# Shaping a nanobody against a HicA toxin

How can a binder cover greasy side chains when charged groups and exposed backbone lie right beside them? Burying carbon is favorable, but a polar group that loses its water needs a new partner. This site poses that problem across a helix, strands and loops of the target, a HicA-family addiction module toxin from Chloroflexota.

Target sequence: MTRLPQIKGDRLVKALQKKDWYIDRSHGSHVIMRNDNKPGSKVVIPVHNKPIKPGILSNILKTTELTIEEIKGLL

Starting nanobody: QVKLEESGGGLVQAGGSLRLSCAASERAENIDRMAWFRQAPGAEREFVAVIGWASGRTYYADSVKGRFTISRDNAKVTVYLQMNNLKREDTAVYFCAVKVVRFSGGTVEINYYWGQGTQVTVSS

Backbone model:
């Protein structure tokens, strides 16, 4: 398994927007994103001033069906 | 305060074409999406088209598919609506809208802005 990168939430949100995920709403420091081409899907991105924890990042990649390499190319 | 400057409306004969423009006074990286809505006299405002800013992906109302095209110019922070084969039922005030998202120190701000509208009138 490739080592997970140190990515802050605001950078990840912008990367996901390039893959047509849009910001639905926010709760405090968390952003909820959805994609109309993936009905019923949503992903929650913590937008703290520190990198996203590896477990959270892994779940986001699974939900969005994106690889680490794809995310790195969108940063 | 984000400003939306709409232009390109006017009077056109049925079957004709018009191109609407809407420039936003916001940084492109803060734009989630831009859209066009329209409102005919006595009707509720209805969705026309939307473009995801970063992705360029577009979606249209069924009533305009194949006739209208939404596009953007990232450098000018401007969204366009090319309207072809116009019909009398397309007569309405057309509104530009933008969803703006700003990040600041672990917080996020989401705001929606509307233009003042530009009149499109299709004569028979």
């Amino acid at each position: 398994m490739t080592r997970l990168p140190q990515i802050k939430g605001d950078r990840l949100v912008k990367a996901l927007q390039k893959k047509d995920w849009y910001i639905d709403r926010s709760h405090g420091s968390h952003v909820i994103m959805r994609n109309d081409n993936k009905p019923g899907s949503k992903v929650v991105i913590p937008v703290h001033n520190k990198p996203i924890k590896p477990g959270i990042l892994s779940n986001i990649l699974k939900t969005t069906e994106l690889t680490i390499e794809e995310i790195k190319g969108l940063l | 305060q984000v400003k939306l400057e709409e232009s390109g409306g006017g009077l056109v004969q049925a079957g004709g074409s018009l191109r609407l423009s809407c420039a936003a006074s916001e940084r492109a990286e803060n734009i989630d999406r831009m859209a066009w809505f329209r409102q005919a006299p006595g009707a509720e405002r209805e969705f026309v088209a939307v473009i995801g800013w970063a992705s360029g992906r577009t979606y249209y109302a069924d009533s305009v598919k194949g006739r209208f095209t939404i596009s953007r110019d990232n450098a000018k922070v401007t969204v366009y609506l090319q309207m072809n084969n116009l019909k009398r039922e397309d007569t309405a005030v057309y509104f530009c809208a933008v969803k703006v998202v700003r990040f600041s120190g672990g917080t996020v701000e989401i705001n929606y802005y509307w233009g003042q509208g530009t009149q499109v009138t299709v004569s028979s």

All structures and binding outcomes here are computed predictions, not laboratory measurements. Residues are numbered sequentially along each chain, not by an antibody scheme, and CDR1, CDR2 and CDR3 are the nanobody's binding loops. Each design is made from and compared with the working design, the best so far, which is initially the starting nanobody.

## S55->R

Q: Binder S55, in CDR2, touches target K18 and D20 and hydrogen bonds to D20. What does arginine do here?

A: It is predicted to impair binding severely. No reliable pose emerges, so the cause is uncertain, but arginine may be too long to fit despite the acid nearby.

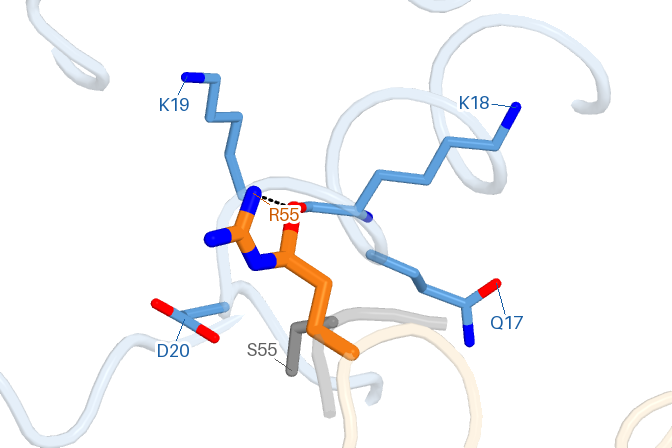
S55->R near target Q17, K18 and D20, with the old side chain gray, the new one orange and target residues blue. In every panel, a dashed line is a polar contact in that particular model; a bond that most other predictions lack is treated as absent in the text.

## F103->D + V108->A

Q: In the binder's CDR3, F103 lies against target D10, V13, K14 and V47, while V108 meets target V31. How do aspartate and alanine fare?

A: This design is expected to be a much weaker binder, and its placement is uncertain. An acid beside target D10 and the valines is plausibly costly, though the swaps are not tested separately.

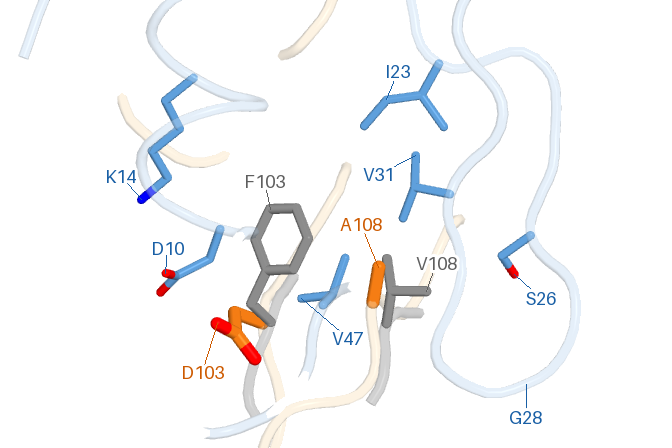
F103->D + V108->A laid onto the earlier design's pose, near target D10, K14, V31 and V47.

## F103->Y + I110->E

Q: Binder F103 covers that same patch, and I110, also in CDR3, rests on target I23, R25 and S26. What if the ring gains a hydroxyl and the isoleucine becomes glutamate?

A: The pair is predicted to impair binding greatly, leaving no dependable pose. Either swap could force a polar group against a nonpolar surface.

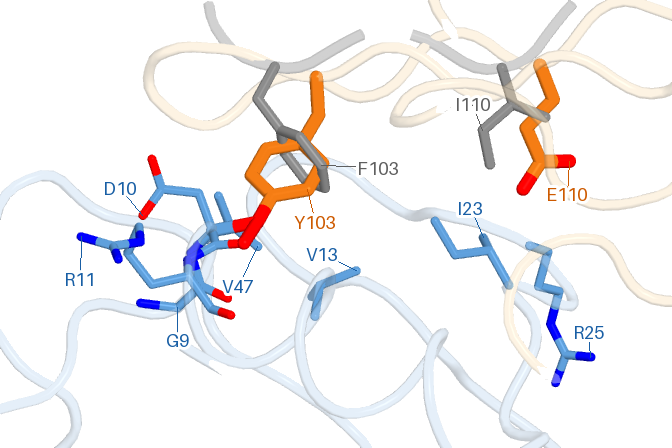
F103->Y + I110->E with target D10, V13, I23, R25 and V47.

## F103->N

Q: What happens when only binder F103 changes, trading its ring on target D10, V13, K14 and V47 for a neutral amide?

A: A far weaker binder is expected. The complex cannot be modelled with confidence, but this lone swap suggests that the patch needs a large nonpolar side chain.

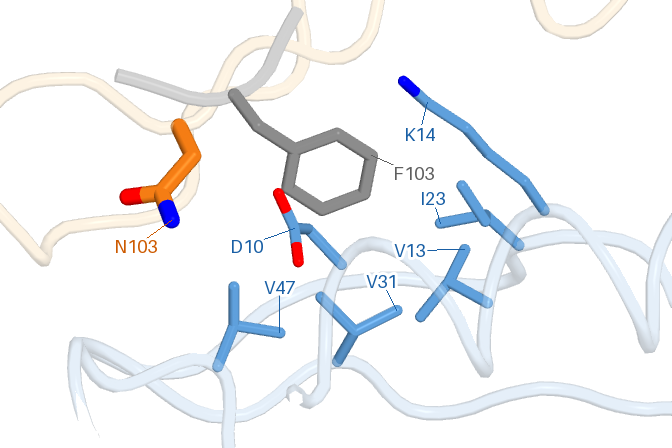
F103->N with target D10, V13, K14 and V47.

## I110->V

Q: Binder I110 spans target I23, R25 and S26. What comes of shortening it by one carbon?

A: The swap is predicted to improve binding and enters the working design. V110 touches only target I23. A smaller nonpolar group may let CDR3 settle more easily, although the contacts alone do not explain the gain.

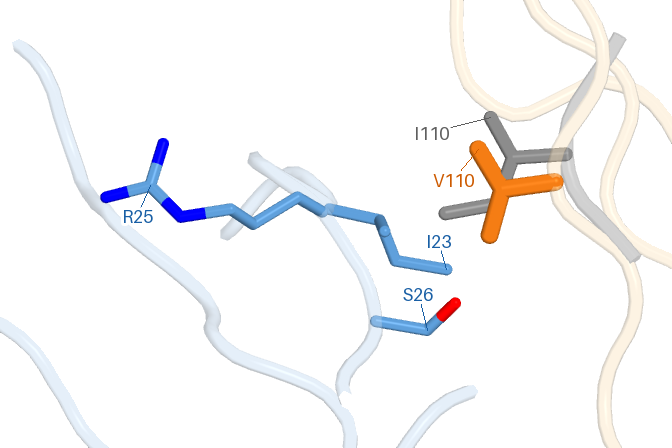
I110->V beside target I23, R25 and S26.

## T58->A + V108->A

Q: Binder T58, in CDR2, has no lasting target contact, while V108 leans on target V31. What if both become alanine?

A: The result is expected to be a stronger binder, and both swaps are carried forward. A58 still makes no steady contact, while A108 forms a backbone hydrogen bond with target S26. Less bulk may let CDR3 approach more closely, but neither swap can take sole credit.

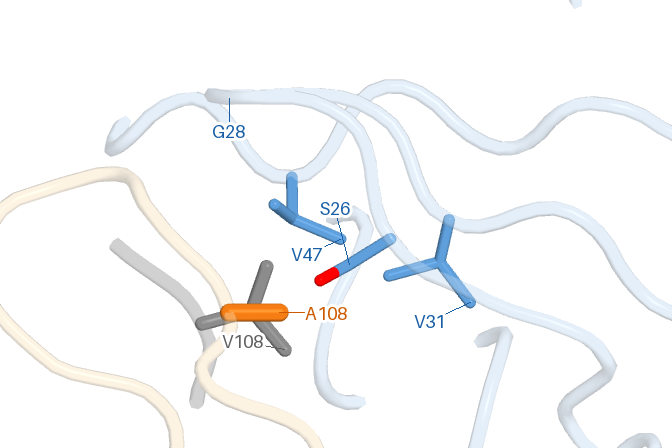
V108->A with target S26, G28, V31 and V47.

## G52->R

Q: Binder G52, in CDR2, has no side chain and no consistent contact with the target. How does arginine fare?

A: It is predicted to impair binding sharply. R52 touches target Y22 and forms a salt bridge with target D36, and binder R33 gains a hydrogen bond to the target I23 backbone. However, binder D32 and R33 stop packing against Y22, and D32 against I23. The long side chain probably crowds CDR1.

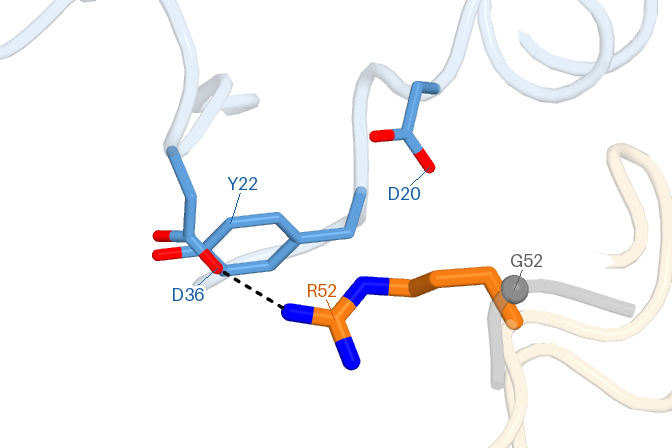
G52->R with target D20, Y22 and D36.

## F103->N, with A108 and V110 present

Q: Binder F103 still sits on target D10, V13, K14 and V47, but its loop has changed. What does asparagine do now?

A: Again the design is expected to be a much weaker binder, with no trustworthy pose. The altered loop apparently cannot compensate for the missing ring.

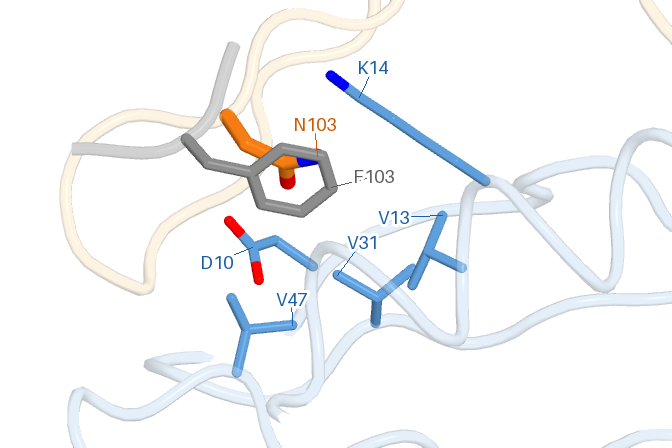
F103->N near target D10, V13, K14, V31 and V47.

## R33->L + Y112->F

Q: Binder R33, in CDR1, touches target Y22 and currently forms a salt bridge with target D36. Binder Y112, in CDR3, hydrogen bonds to the target D24 backbone. What if both become nonpolar?

A: Together they are predicted to impair binding. L33 keeps the Y22 contact, but the bridge and hydrogen bond vanish, and binder Y59 leaves D36. These losses may add up, though each swap's share is unknown.

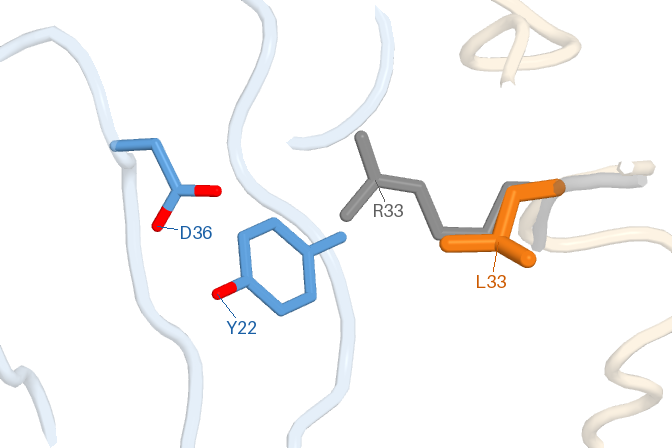
R33->L beside target Y22 and D36.

## Y112->T

Q: Binder Y112 reaches the target D24 backbone with a hydrogen bond. What follows from substituting the much shorter threonine?

A: A stronger binder is expected, and T112 joins the working design. It has no steady target contact, but binder K99 in CDR3 now hydrogen bonds to the D24 backbone. Removing the ring may give the lysine room to take over.

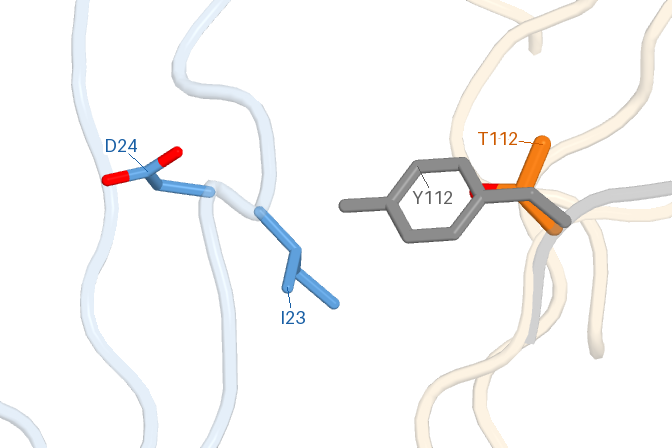
Y112->T near target I23 and D24.

## S55->A

Q: Binder S55 touches target D20 and hydrogen bonds to it. What is the effect of removing its hydroxyl?

A: Predicted binding is essentially unchanged, so the working design keeps serine. A55 rests on target K18, binder Y59 loses target D20, and binder R33 exchanges its bridge to target D36 for a hydrogen bond to the target I23 backbone. Gains and losses may roughly cancel.

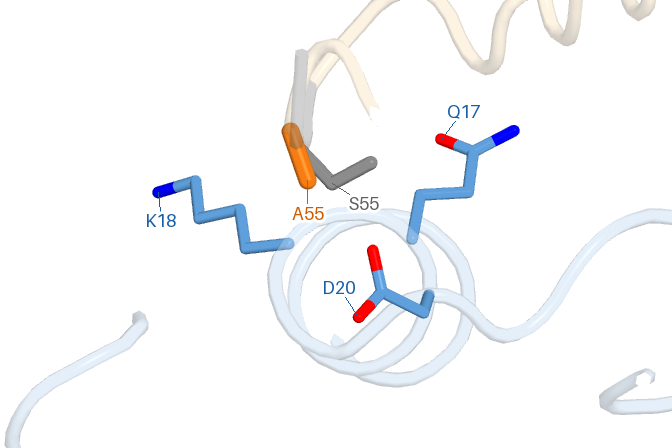
S55->A with target Q17, K18 and D20.

## G52->H + S55->A

Q: Binder G52 has no regular target partner, and S55 bonds to target D20. What happens when histidine at 52 accompanies alanine at 55?

A: The combination is predicted to improve binding, and both swaps are kept. H52 hydrogen bonds to target D20 and lies against target Y22, while A55 touches D20. Binder R33 again trades target D36 for the I23 backbone, and binder Y59 loses packing against target D36 and N37. Since S55->A alone is neutral, histidine probably supplies the gain, at least alongside alanine: its compact ring can both pack and donate a hydrogen bond.

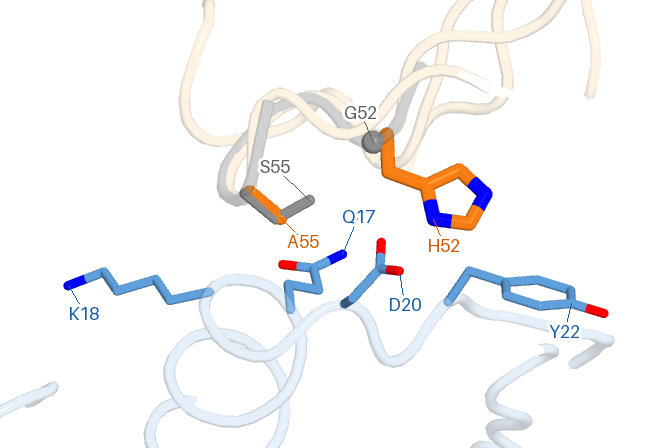
G52->H + S55->A with target Q17, K18, D20 and Y22.

## D32->N

Q: Binder D32, in CDR1, nestles against target Y22 and I23 and hydrogen bonds to target Q17 and the I23 backbone. How does its neutral counterpart fare?

A: Despite the similar shape, it is predicted to impair binding severely. N32 only grazes those residues. Hydrogen bonds also disappear from binder H52 and Y59 to target D20, and from Y59 to target N37. An amide replaces an accepting oxygen with a donor and removes the charge, which may unseat CDR1 and CDR2 together.

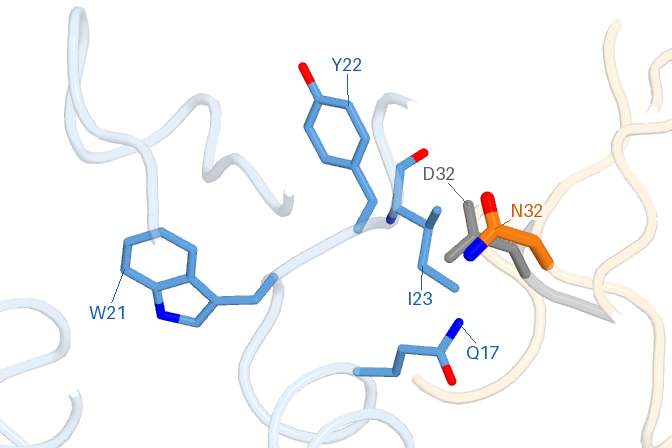
D32->N with target Q17, W21, Y22 and I23.

## H52->Y

Q: Binder H52 bonds to target D20 and touches target Y22. What does a larger aromatic ring do?

A: This design is expected to be a weaker binder. Y52 still meets Y22, but neither it nor binder Y59 bonds to D20, and binder R33 loses Y22. Tyrosine likely holds its polar group too far out to replace histidine.

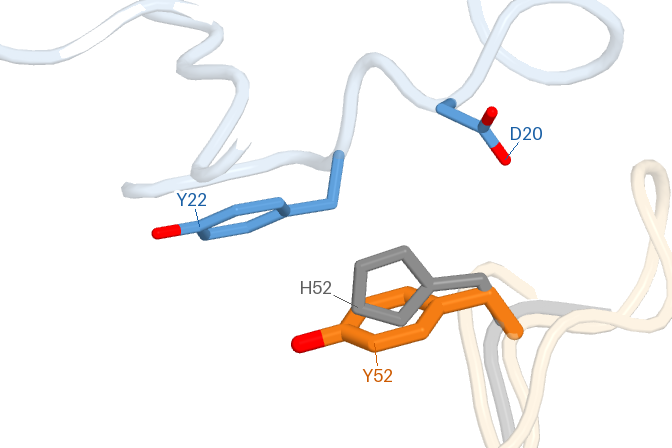
H52->Y beside target D20 and Y22.

## D32->P

Q: Binder D32 engages target Q17, Y22 and I23. What if proline takes its place?

A: A much weaker binder is expected, and no convincing pose is found. Proline lacks the carboxylate, as asparagine does, and may also distort the loop.

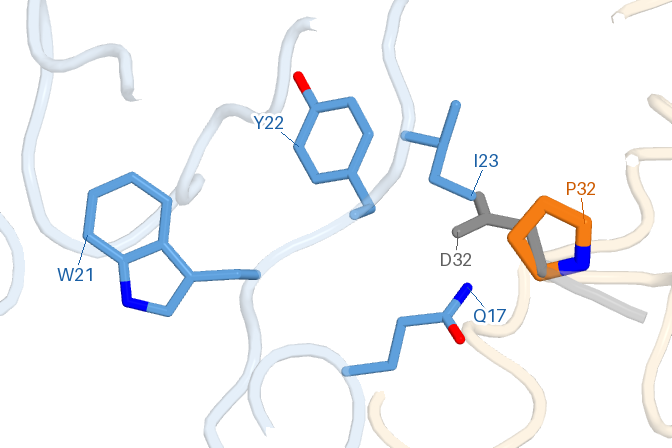
D32->P with target Q17, W21, Y22 and I23.

## I31->Q

Q: Binder I31, in CDR1, only brushes target Q17. How does polar glutamine fare here?

A: The swap is predicted to impair binding. Q31 finds no steady partner. Binder N30 gains a hydrogen bond to target Q17, but binder E29 approaches the like-charged target D10, and binder F103 loses target K14. Isoleucine may help hold CDR1 in shape.

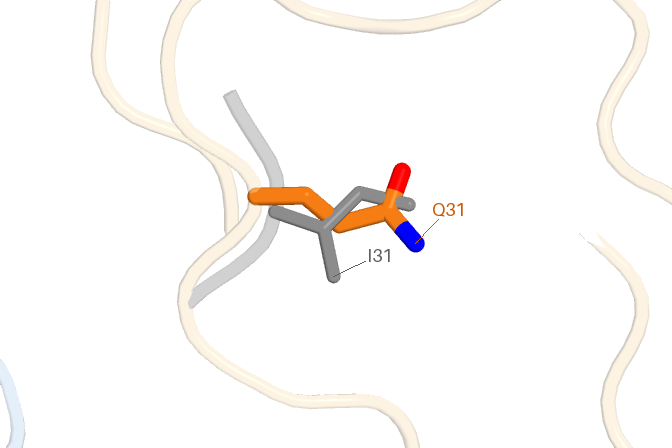
I31->Q, with no target residue near enough to be drawn.

## N30->I + A55->M

Q: Binder N30, in CDR1, has no stable target contact, and binder A55 touches target D20. What do larger nonpolar residues bring?

A: They are expected to make a weaker binder. I30 stays unengaged, while M55 lies against target K18. Binder H52 and Y59 lose their bonds to D20, and binder F103 leaves target K14. Methionine's bulk may displace CDR2, though the swap at 30 could contribute.

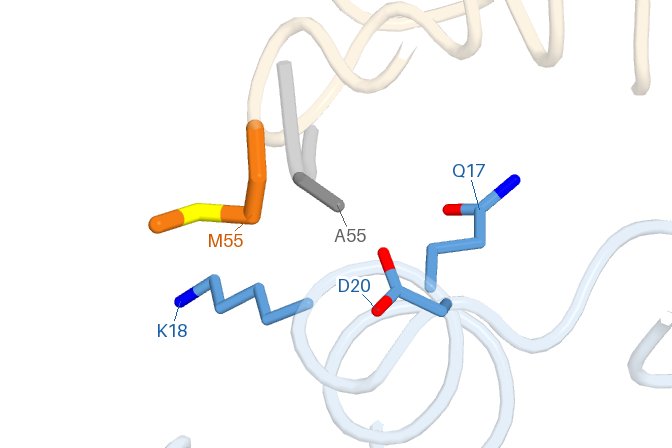
A55->M with target Q17, K18 and D20.

## Y59->K + F103->N

Q: Binder Y59, in CDR2, hydrogen bonds to target D20 and N37, while binder F103 covers target D10, V13, K14 and V47. What happens with lysine and asparagine?

A: The pair is predicted to impair binding heavily. K59 forms a salt bridge with target D36, but N103 scarcely reaches D10 and V47, and binder H52 and A55 lose their hold on D20. Given its earlier results, F103->N could account for the drop, leaving lysine's effect unresolved.

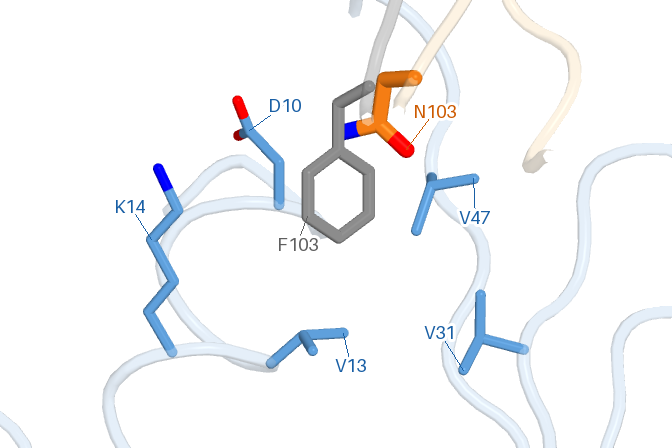
F103->N among target D10, V13, K14, V31 and V47.

## G52->H + S55->A + T58->A + V108->A + I110->V + Y112->T

These accumulated swaps make the best design overall. It is expected to be a far stronger binder than the starting nanobody, and its interface is modelled with confidence.

Final sequence: QVKLEESGGGLVQAGGSLRLSCAASERAENIDRMAWFRQAPGAEREFVAVIHWAAGRAYYADSVKGRFTISRDNAKVTVYLQMNNLKREDTAVYFCAVKVVRFSGGTAEVNTYWGQGTQVTVSS

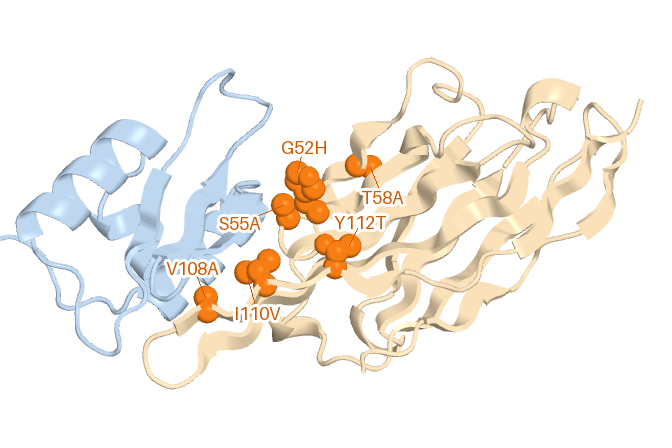
The whole final complex, with the target pale blue, the binder pale orange and side chains that differ from the start as orange spheres.

## What this target wants from a binder

The predictions favor two anchors on the binder. One is phenylalanine at 103, covering target V13 and V47 along with D10 and K14. The other is aspartate at 32, bonding to target Q17 and the I23 backbone, with its neighbor I31 left in place.

Around target D20 and Y22, they favor a close-fitting CDR2: histidine at 52, a small residue at 55, and Y59 bonded to D20. Along target I23 to G28, the favored CDR3 has compact side chains at 108, 110 and 112. In the final model, binder V101 and V110 cover target I23, binder K99 bonds to the target D24 backbone, and binder A108 makes backbone hydrogen bonds with target S26 and G28.

The predictions argue against small polar residues at binder position 103, asparagine or proline at 32, arginine or tyrosine at 52, and long side chains at 55. They also give no reason to pursue a salt bridge to target D36 at the expense of existing packing and hydrogen bonds.